Interviewer: The target is acetyl-CoA carboxylase from Pediococcus, possibly a single domain: MIETSEQAAKLILERLEKDFSRHSRTIYQMLIVRDRFDEVYNFFLEIKPKDRREKSIPLHTLDNYELTYLEAVINALRQQTQITMQFKGFEGLIWPQAQTRIAKG

The starting design is a 72-residue minibinder: MILPKEEGLKLLKAYVKYSPDDVTLEELEELEKEGAEIIVTYLEELDGRNFYFAQIFTVDGKVINVYFSQEV

In silico complex, binder last:
């Protein structure tokens, strides 16, 4: 019935690794967007080569709009990857479990 | 694939009306009126959603990036 936070994190990591390359001079960042239009959280991989146009690759959508669910997904991801994460659309929001402000992107 | 201008703008305006975190609808309309170049790129379909990347190049040299999706 419902995707668990562990299943979501696993899928995101699998798709990240598919497009991730160990090329030097390329910056990789994960972008998490709070979509208030559809009430979902969208995950993108941003690829920023030094001398070329940046590229964006969608990774996954979380249809469960609960911030506690997102927090669990992020925590699971942090156990498996060191990629920089940026959050868009979360201004003023607080991680429910950690009780800390969500960093601005 | 860069979308036709009218199609891309329609999608972007629908999104920013409800998710005005990068730009409000009013700001977008003002930027358009001032001559900003607006490019909306279709990225891919993933799990029943179309994903887009919009770039707004303002006349004073700023770039505003908007990342969004639409349920298929």
């Amino acid at each position: 019935m419902i995707e668990t936070s562990e299943q979501a994190a696993k899928l995101i990591l699998e798709r990240l690794e598919k497009d991730f390359s160990r090329h030097s001079r390329t910056i990789y960042q994960m972008l998490i967007v709070r979509d208030r239009f559809d009430e979902v959280y969208n995950f993108f991989l941003e690829i920023k080569p030094k001398d070329r146009r940046e590229k964006s690759i969608p990774l996954h959508t979380l249809d469960n709009y609960e911030l506690t669910y997102l927090e669990a997904v992020i925590n699971a991801l942090r156990q498996q990857t060191q990629i920089t994460m940026q959050f868009k659309g979360f201004e003023g929001l607080i991680w429910p479990q950690a009780q800390t402000r969500i960093a601005k992107g | 694939m860069i979308l036709p201008k009218e199609e891309g703008l329609k999608l972007l305006k629908a999104y920013v009306k409800y998710s005005p975190d990068d730009v409000t609808l009013e700001e977008l309309e003002e930027l358009e009126k001032e001559g900003a170049e607006i490019i909306v790129t279709y990225l891919e379909e993933l799990d029943g959603r179309n994903f887009y990347f919009a770039q707004i190049f303002t006349v004073d040299g700023k770039v505003i990036n908007v990342y969004f999706s639409q349920e298929v």

Where do they meet?

Designer: The binder's strands lie against a target sheet bearing Asn42, Phe44 and Pro58, while its first helix and the following loop meet the target's Asp35, Arg36 and Phe37. All structures and outcomes here are predictions, with no measurements behind them.

Interviewer: Would the binder's Tyr67→Ala variant be a stronger or weaker candidate?

Designer: Far weaker, by prediction. On the third strand, Tyr67 rests against target Leu31, Phe44, Glu46 and Ser56, hydrogen-bonding to Glu46. With alanine, no reliable binding arrangement emerges, suggesting that this particular sequence depends on those contacts.

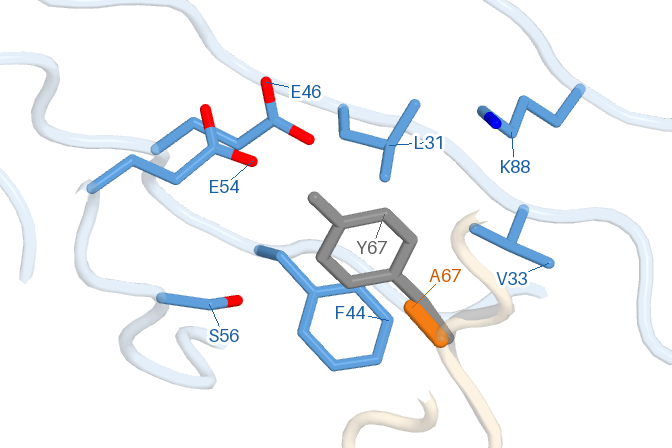
Tyr67→Ala overlaid on the earlier pose, with the old side chain gray, the new one orange, and target residues including Phe44 and Glu46 blue. Each close-up shows one of several predicted models, with close polar atoms joined by dashes; a bond that most other predictions lack is treated as absent in the text.

Interviewer: What's the effect of Asp21→Glu?

Designer: Negative, as modelled. Either loop residue forms a salt bridge with target Arg36 and touches Gly89, so the contacts don't explain the drop.

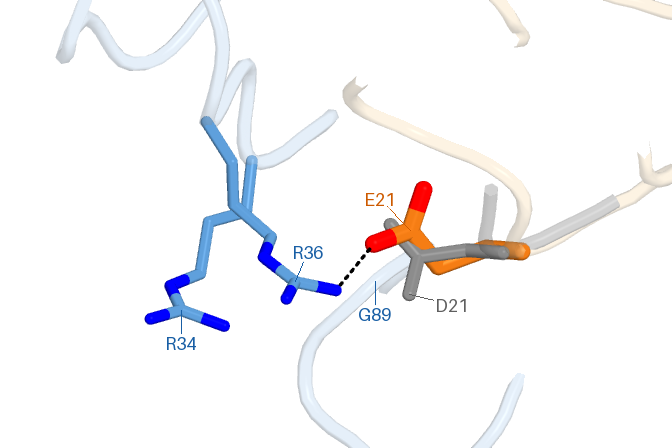
Asp21→Glu beside target Arg34, Arg36 and Gly89.

Interviewer: Explain what Arg49→Glu does to binding.

Designer: It severely impairs predicted binding. This second-strand arginine lies against target Thr61 and pairs with Asp38. The variant has no dependable placement, plausibly because glutamate brings a negative charge to an acidic patch.

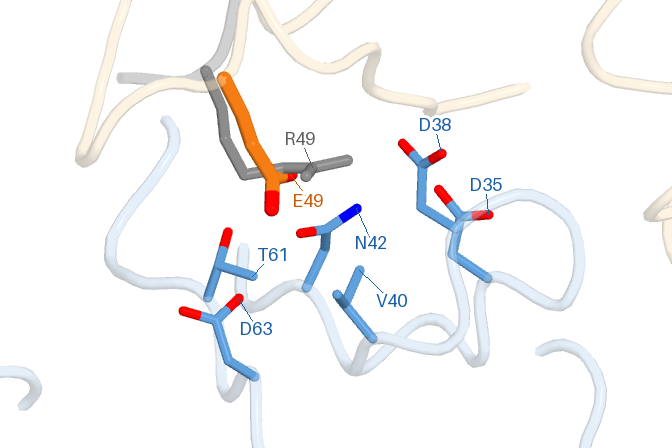
Arg49→Glu overlaid on the earlier pose, near target Asp35, Asp38 and Thr61.

Interviewer: Does Val72→Ala strengthen binding?

Designer: No, computed binding stays about the same. Neither residue at the binder's tail keeps a lasting contact with the target.

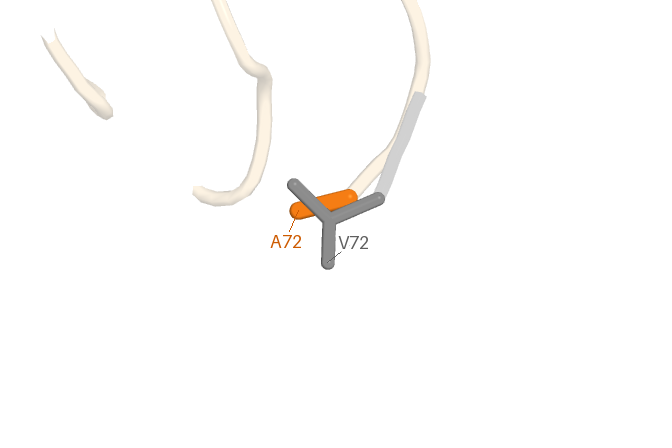
Val72→Ala, with no target residue close enough to draw.

Interviewer: Quick check on Gln55→Met: gain, loss, or wash?

Designer: A large predicted loss. Gln55, on the second strand, has no stable target contact, yet methionine leaves the binder's placement uncertain. The contacts offer no explanation. The starting sequence remains the best design so far.

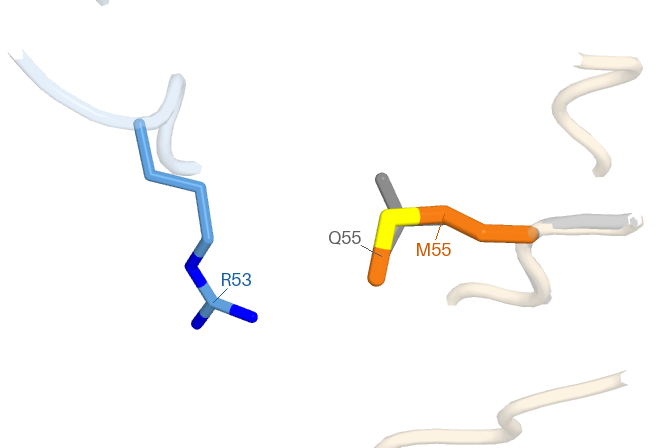
Gln55→Met overlaid on the earlier pose, near target Arg53.

Interviewer: Does Glu71→Lys reduce the binder's hold?

Designer: No, the modelled hold becomes firmer, making this the best design so far. Both residues at this third-strand position only graze target Asp38. Swapping negative charge for positive may suit that acidic neighborhood even without a salt bridge. Lys71 carries forward.

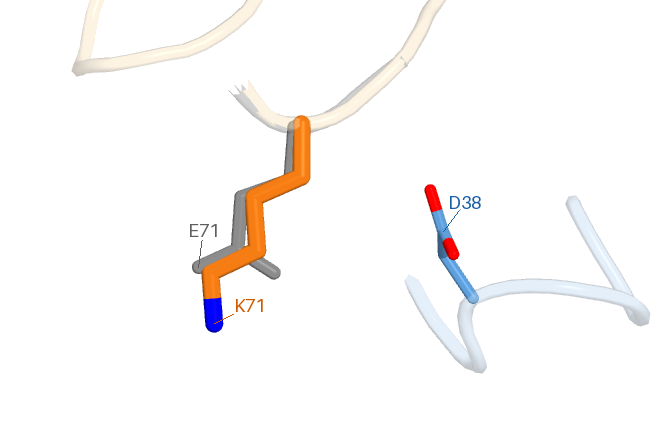
Glu71→Lys beside target Asp38.

Interviewer: Would Ser19→Tyr make a stronger or weaker candidate?

Designer: Much weaker, the prediction says. This loop serine hydrogen-bonds to the backbone of target Arg36. Tyrosine bonds to Asp35 instead and presses against target residues 35 to 37. Elsewhere, binder Tyr15 and Asp21 lose packing contacts, and Tyr67 shifts its packing from target Lys88 to Glu46. The ring may be too bulky to preserve the backbone bond.

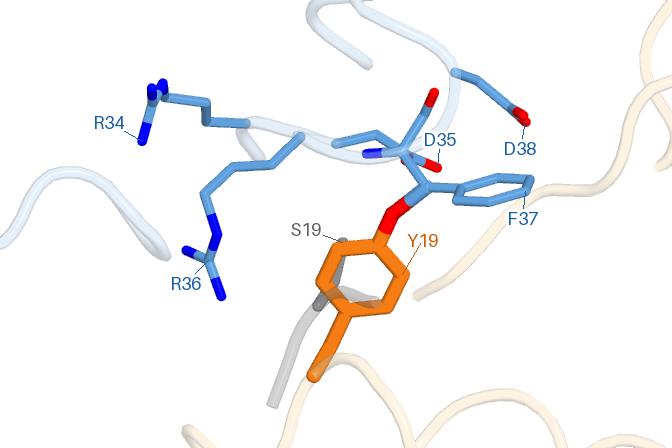
Ser19→Tyr beside target Asp35, Arg36 and Phe37.

Interviewer: How does Pro20→Leu affect binding?

Designer: Negatively, by prediction. Leucine sits against target Arg36, which proline only brushes, but binder Ser19 and Asp21 lose their bonds to that residue, and Tyr15 leaves target Asp35. Proline's rigidity may keep the binder's loop aligned.

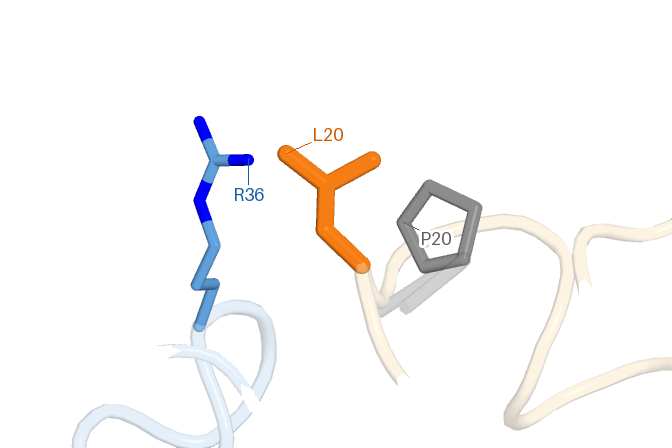
Pro20→Leu beside target Arg36.

Interviewer: What does Phe68→Glu do to binding?

Designer: It impairs modelled binding. Either third-strand residue scarcely reaches target Phe44. Binder Leu43 loses contact with Phe44, while Tyr15 gains one with target Phe37 and Ser69 bonds to target Asp35. The cost may be indirect, since glutamate generally favors strands less than phenylalanine does.

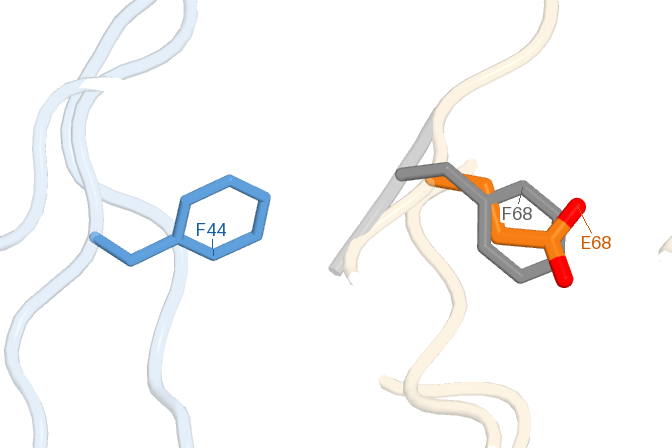
Phe68→Glu beside target Phe44.

Interviewer: Does Tyr15→Ile strengthen binding?

Designer: No, binding is expected to weaken. From the first helix, tyrosine leans on target Asp35. Isoleucine makes no persistent contact, probably because it lacks the reach.

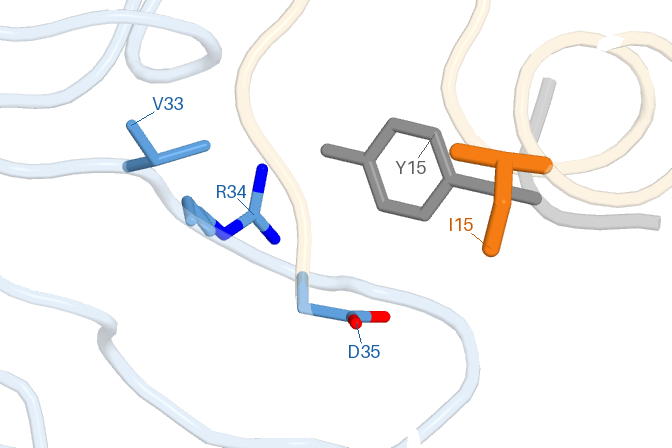
Tyr15→Ile near target Val33, Arg34 and Asp35.

Interviewer: Now Tyr67→Ala with Lys71 in place: gain, loss, or wash?

Designer: A predicted gain. Tyrosine here touches target Leu31, Phe44, Ser56 and Lys88 and hydrogen-bonds to Glu46 and Glu54. Alanine keeps only Phe44, and binder Tyr15 and Leu43 also lose packing, so the contacts don't explain the improvement.

Only Lys71 separates this from the earlier alanine variant. Perhaps it steadies the complex enough for a small residue to fit well. This is the best design so far, and Ala67 carries forward.

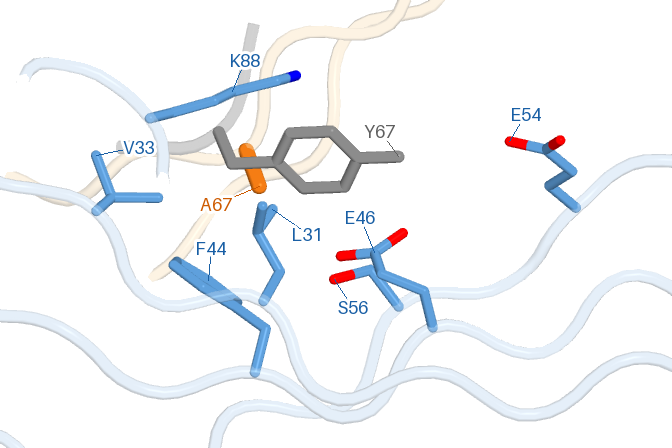
Tyr67→Ala among target Leu31, Phe44, Glu46, Glu54, Ser56 and Lys88.

Interviewer: Does Phe51→Gln loosen the hold on the target?

Designer: Yes, the computed hold is reduced. This second-strand ring covers target Asn42, Phe44 and Pro58, whereas glutamine retains only Pro58. Binder Leu43 also leaves target Ser56, though Asp47 gains packing against target His60. A flexible polar side chain probably covers this largely nonpolar patch poorly.

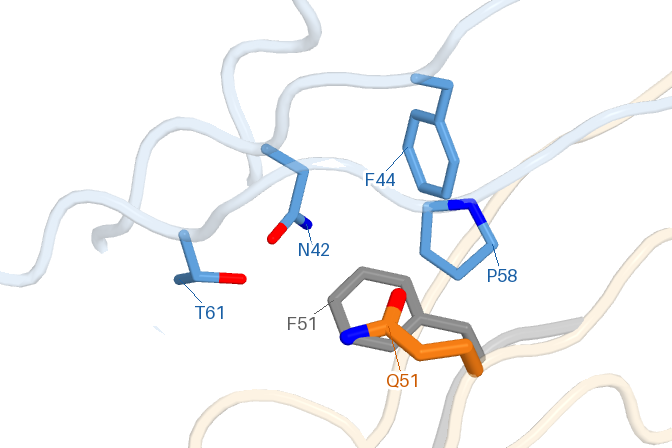
Phe51→Gln beside target Asn42, Phe44 and Pro58.

Interviewer: Is Asp22→Glu a stronger or weaker candidate?

Designer: Neither; it is predicted to be about equivalent. Both loop residues form a salt bridge with target Lys88, so charge may matter more than length here. Asp22 stays.

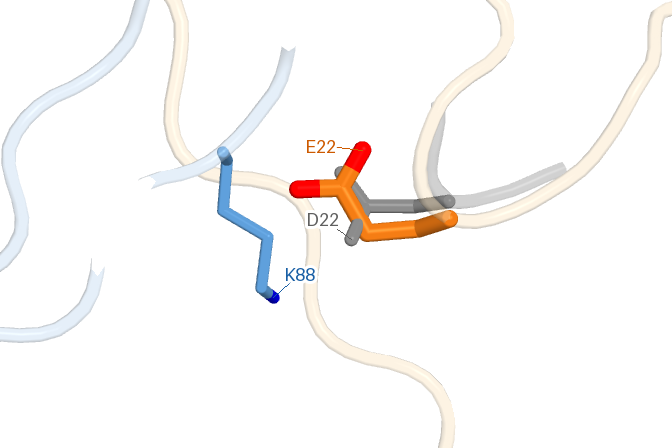
Asp22→Glu beside target Lys88.

Interviewer: What's the effect of Asp47→Gln?

Designer: Positive, as computed. In this binder loop, glutamine preserves the hydrogen bonds to target His60 and the Thr61 backbone, and also nestles against both residues. That added contact from a longer, neutral side chain seems to outweigh binder Leu46 parting from target Leu59. Gln47 joins Lys71 and Ala67 in the best design so far.

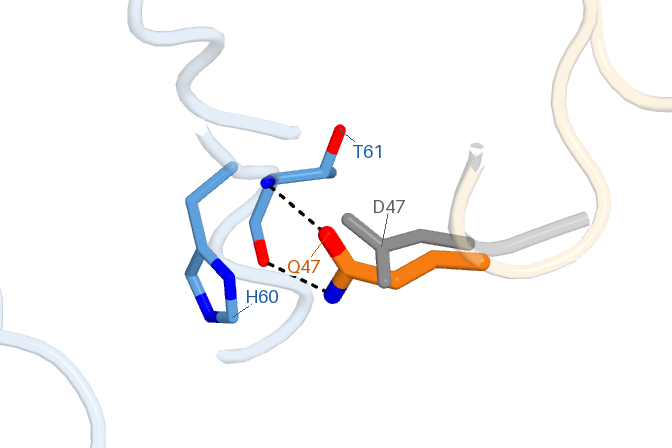
Asp47→Gln beside target His60 and Thr61.

Interviewer: Explain what Ser19→Glu does.

Designer: It leaves predicted binding essentially unchanged. Glutamate keeps the backbone bond to target Arg36, adds one to Phe37, and forms a salt bridge with Arg36. However, binder Asp21 loses its own bridge to that arginine, and the new charge sits close to target Asp35. These effects may cancel, and Ser19 stays.

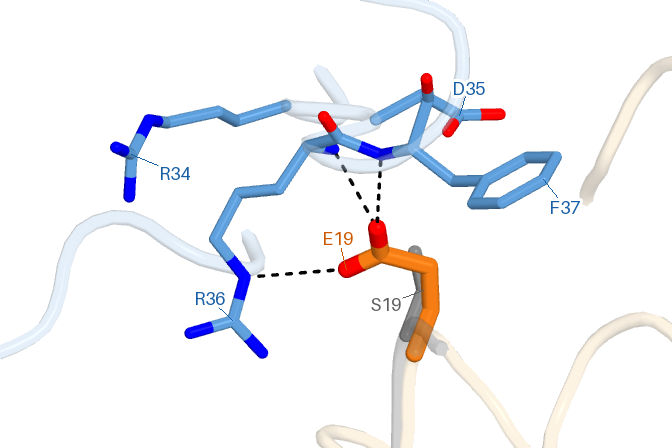
Ser19→Glu beside target Asp35, Arg36 and Phe37.

Interviewer: Does Ser69→Met strengthen binding?

Designer: No, modelled binding gets far weaker. The third-strand serine hydrogen-bonds to target Asn42, while methionine lies against Asp38 instead. Binder Arg49 trades a salt bridge with target Asp35 for one with Asp63, Ser19 loses its backbone bond, and Asp21 leaves target Gly89. The longer, nonpolar side chain seems to shift the wider interface.

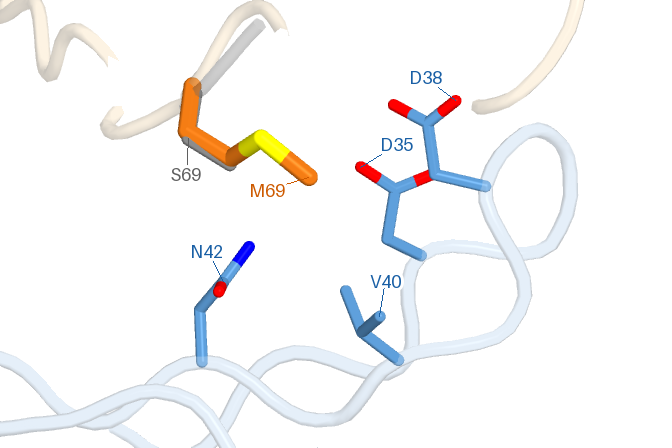
Ser69→Met near target Asp35, Asp38, Val40 and Asn42.

Interviewer: Ser19→Trp: gain, loss, or wash?

Designer: A computed loss. Tryptophan spreads over target Asp35, Arg36 and Phe37 but gives up the backbone hydrogen bond, and binder Asp21 slips off target Gly89. Both aromatic replacements lose that bond while the tolerated glutamate keeps it, suggesting it matters more than added surface.

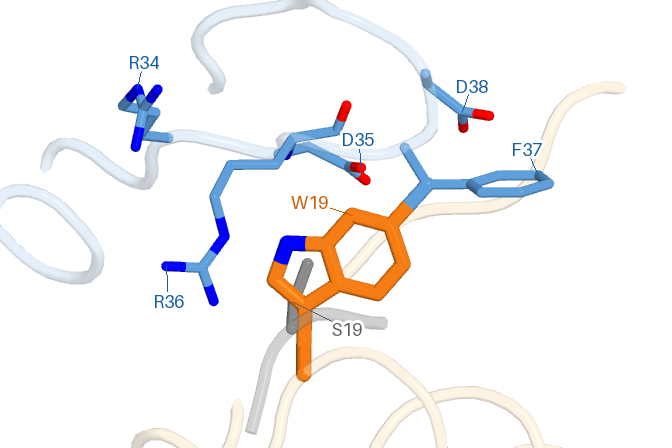
Ser19→Trp beside target Asp35, Arg36 and Phe37.

Interviewer: Does Gln70→Lys reduce the hold?

Designer: No, the predicted hold is about the same, so Gln70 stays. Either third-strand residue only skims target Asp38. Unlike the replacement at position 71, this one removes no negative charge, which might explain the difference.

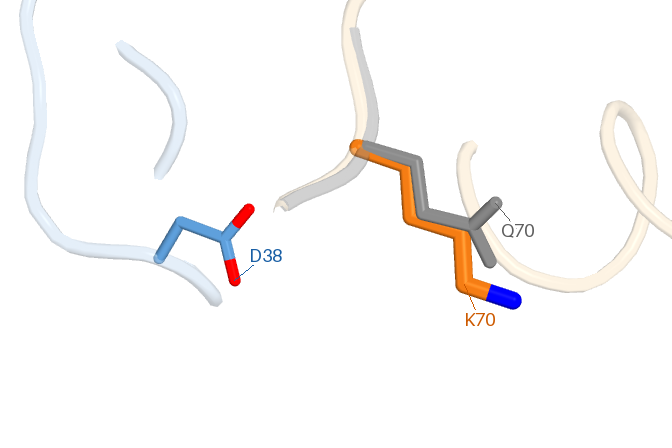
Gln70→Lys beside target Asp38.

Interviewer: Which design ranks best overall?

Designer: Tyr67→Ala + Glu71→Lys + Asp47→Gln, which has a confidently modelled interface and is predicted to bind far better than the start: MILPKEEGLKLLKAYVKYSPDDVTLEELEELEKEGAEIIVTYLEELQGRNFYFAQIFTVDGKVINVAFSQKV

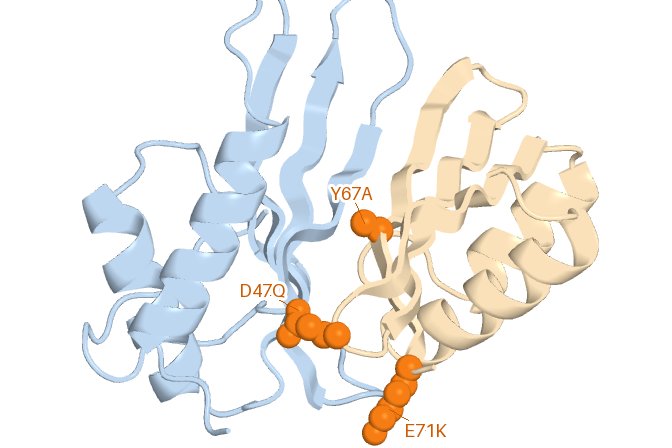
The final complex, with the target pale blue, the binder pale orange, and binder Gln47, Ala67 and Lys71 as orange spheres.

Interviewer: What does this target want from a binder?

Designer: The predictions favor an aromatic residue at binder position 51, over target Phe44 and Pro58, and a small hydrogen-bonding serine at 69, facing target Asn42. Near the target's acidic Asp35 and Asp38, they favor arginine at 49 and lysine at 71. Glutamine at 47 suits target His60 and Thr61. Alanine at 67 is favored with Lys71 present and strongly disfavored with Glu71.

In the binder's first helix and following loop, they favor Tyr15, a residue at 19 that bonds to the target backbone, Pro20, aspartate at 21 for target Arg36, and either acid at 22 for target Lys88.

They argue against glutamate at 49, 68 or 71, aromatic rings at 19, glutamine at 51, and methionine at 55 or 69.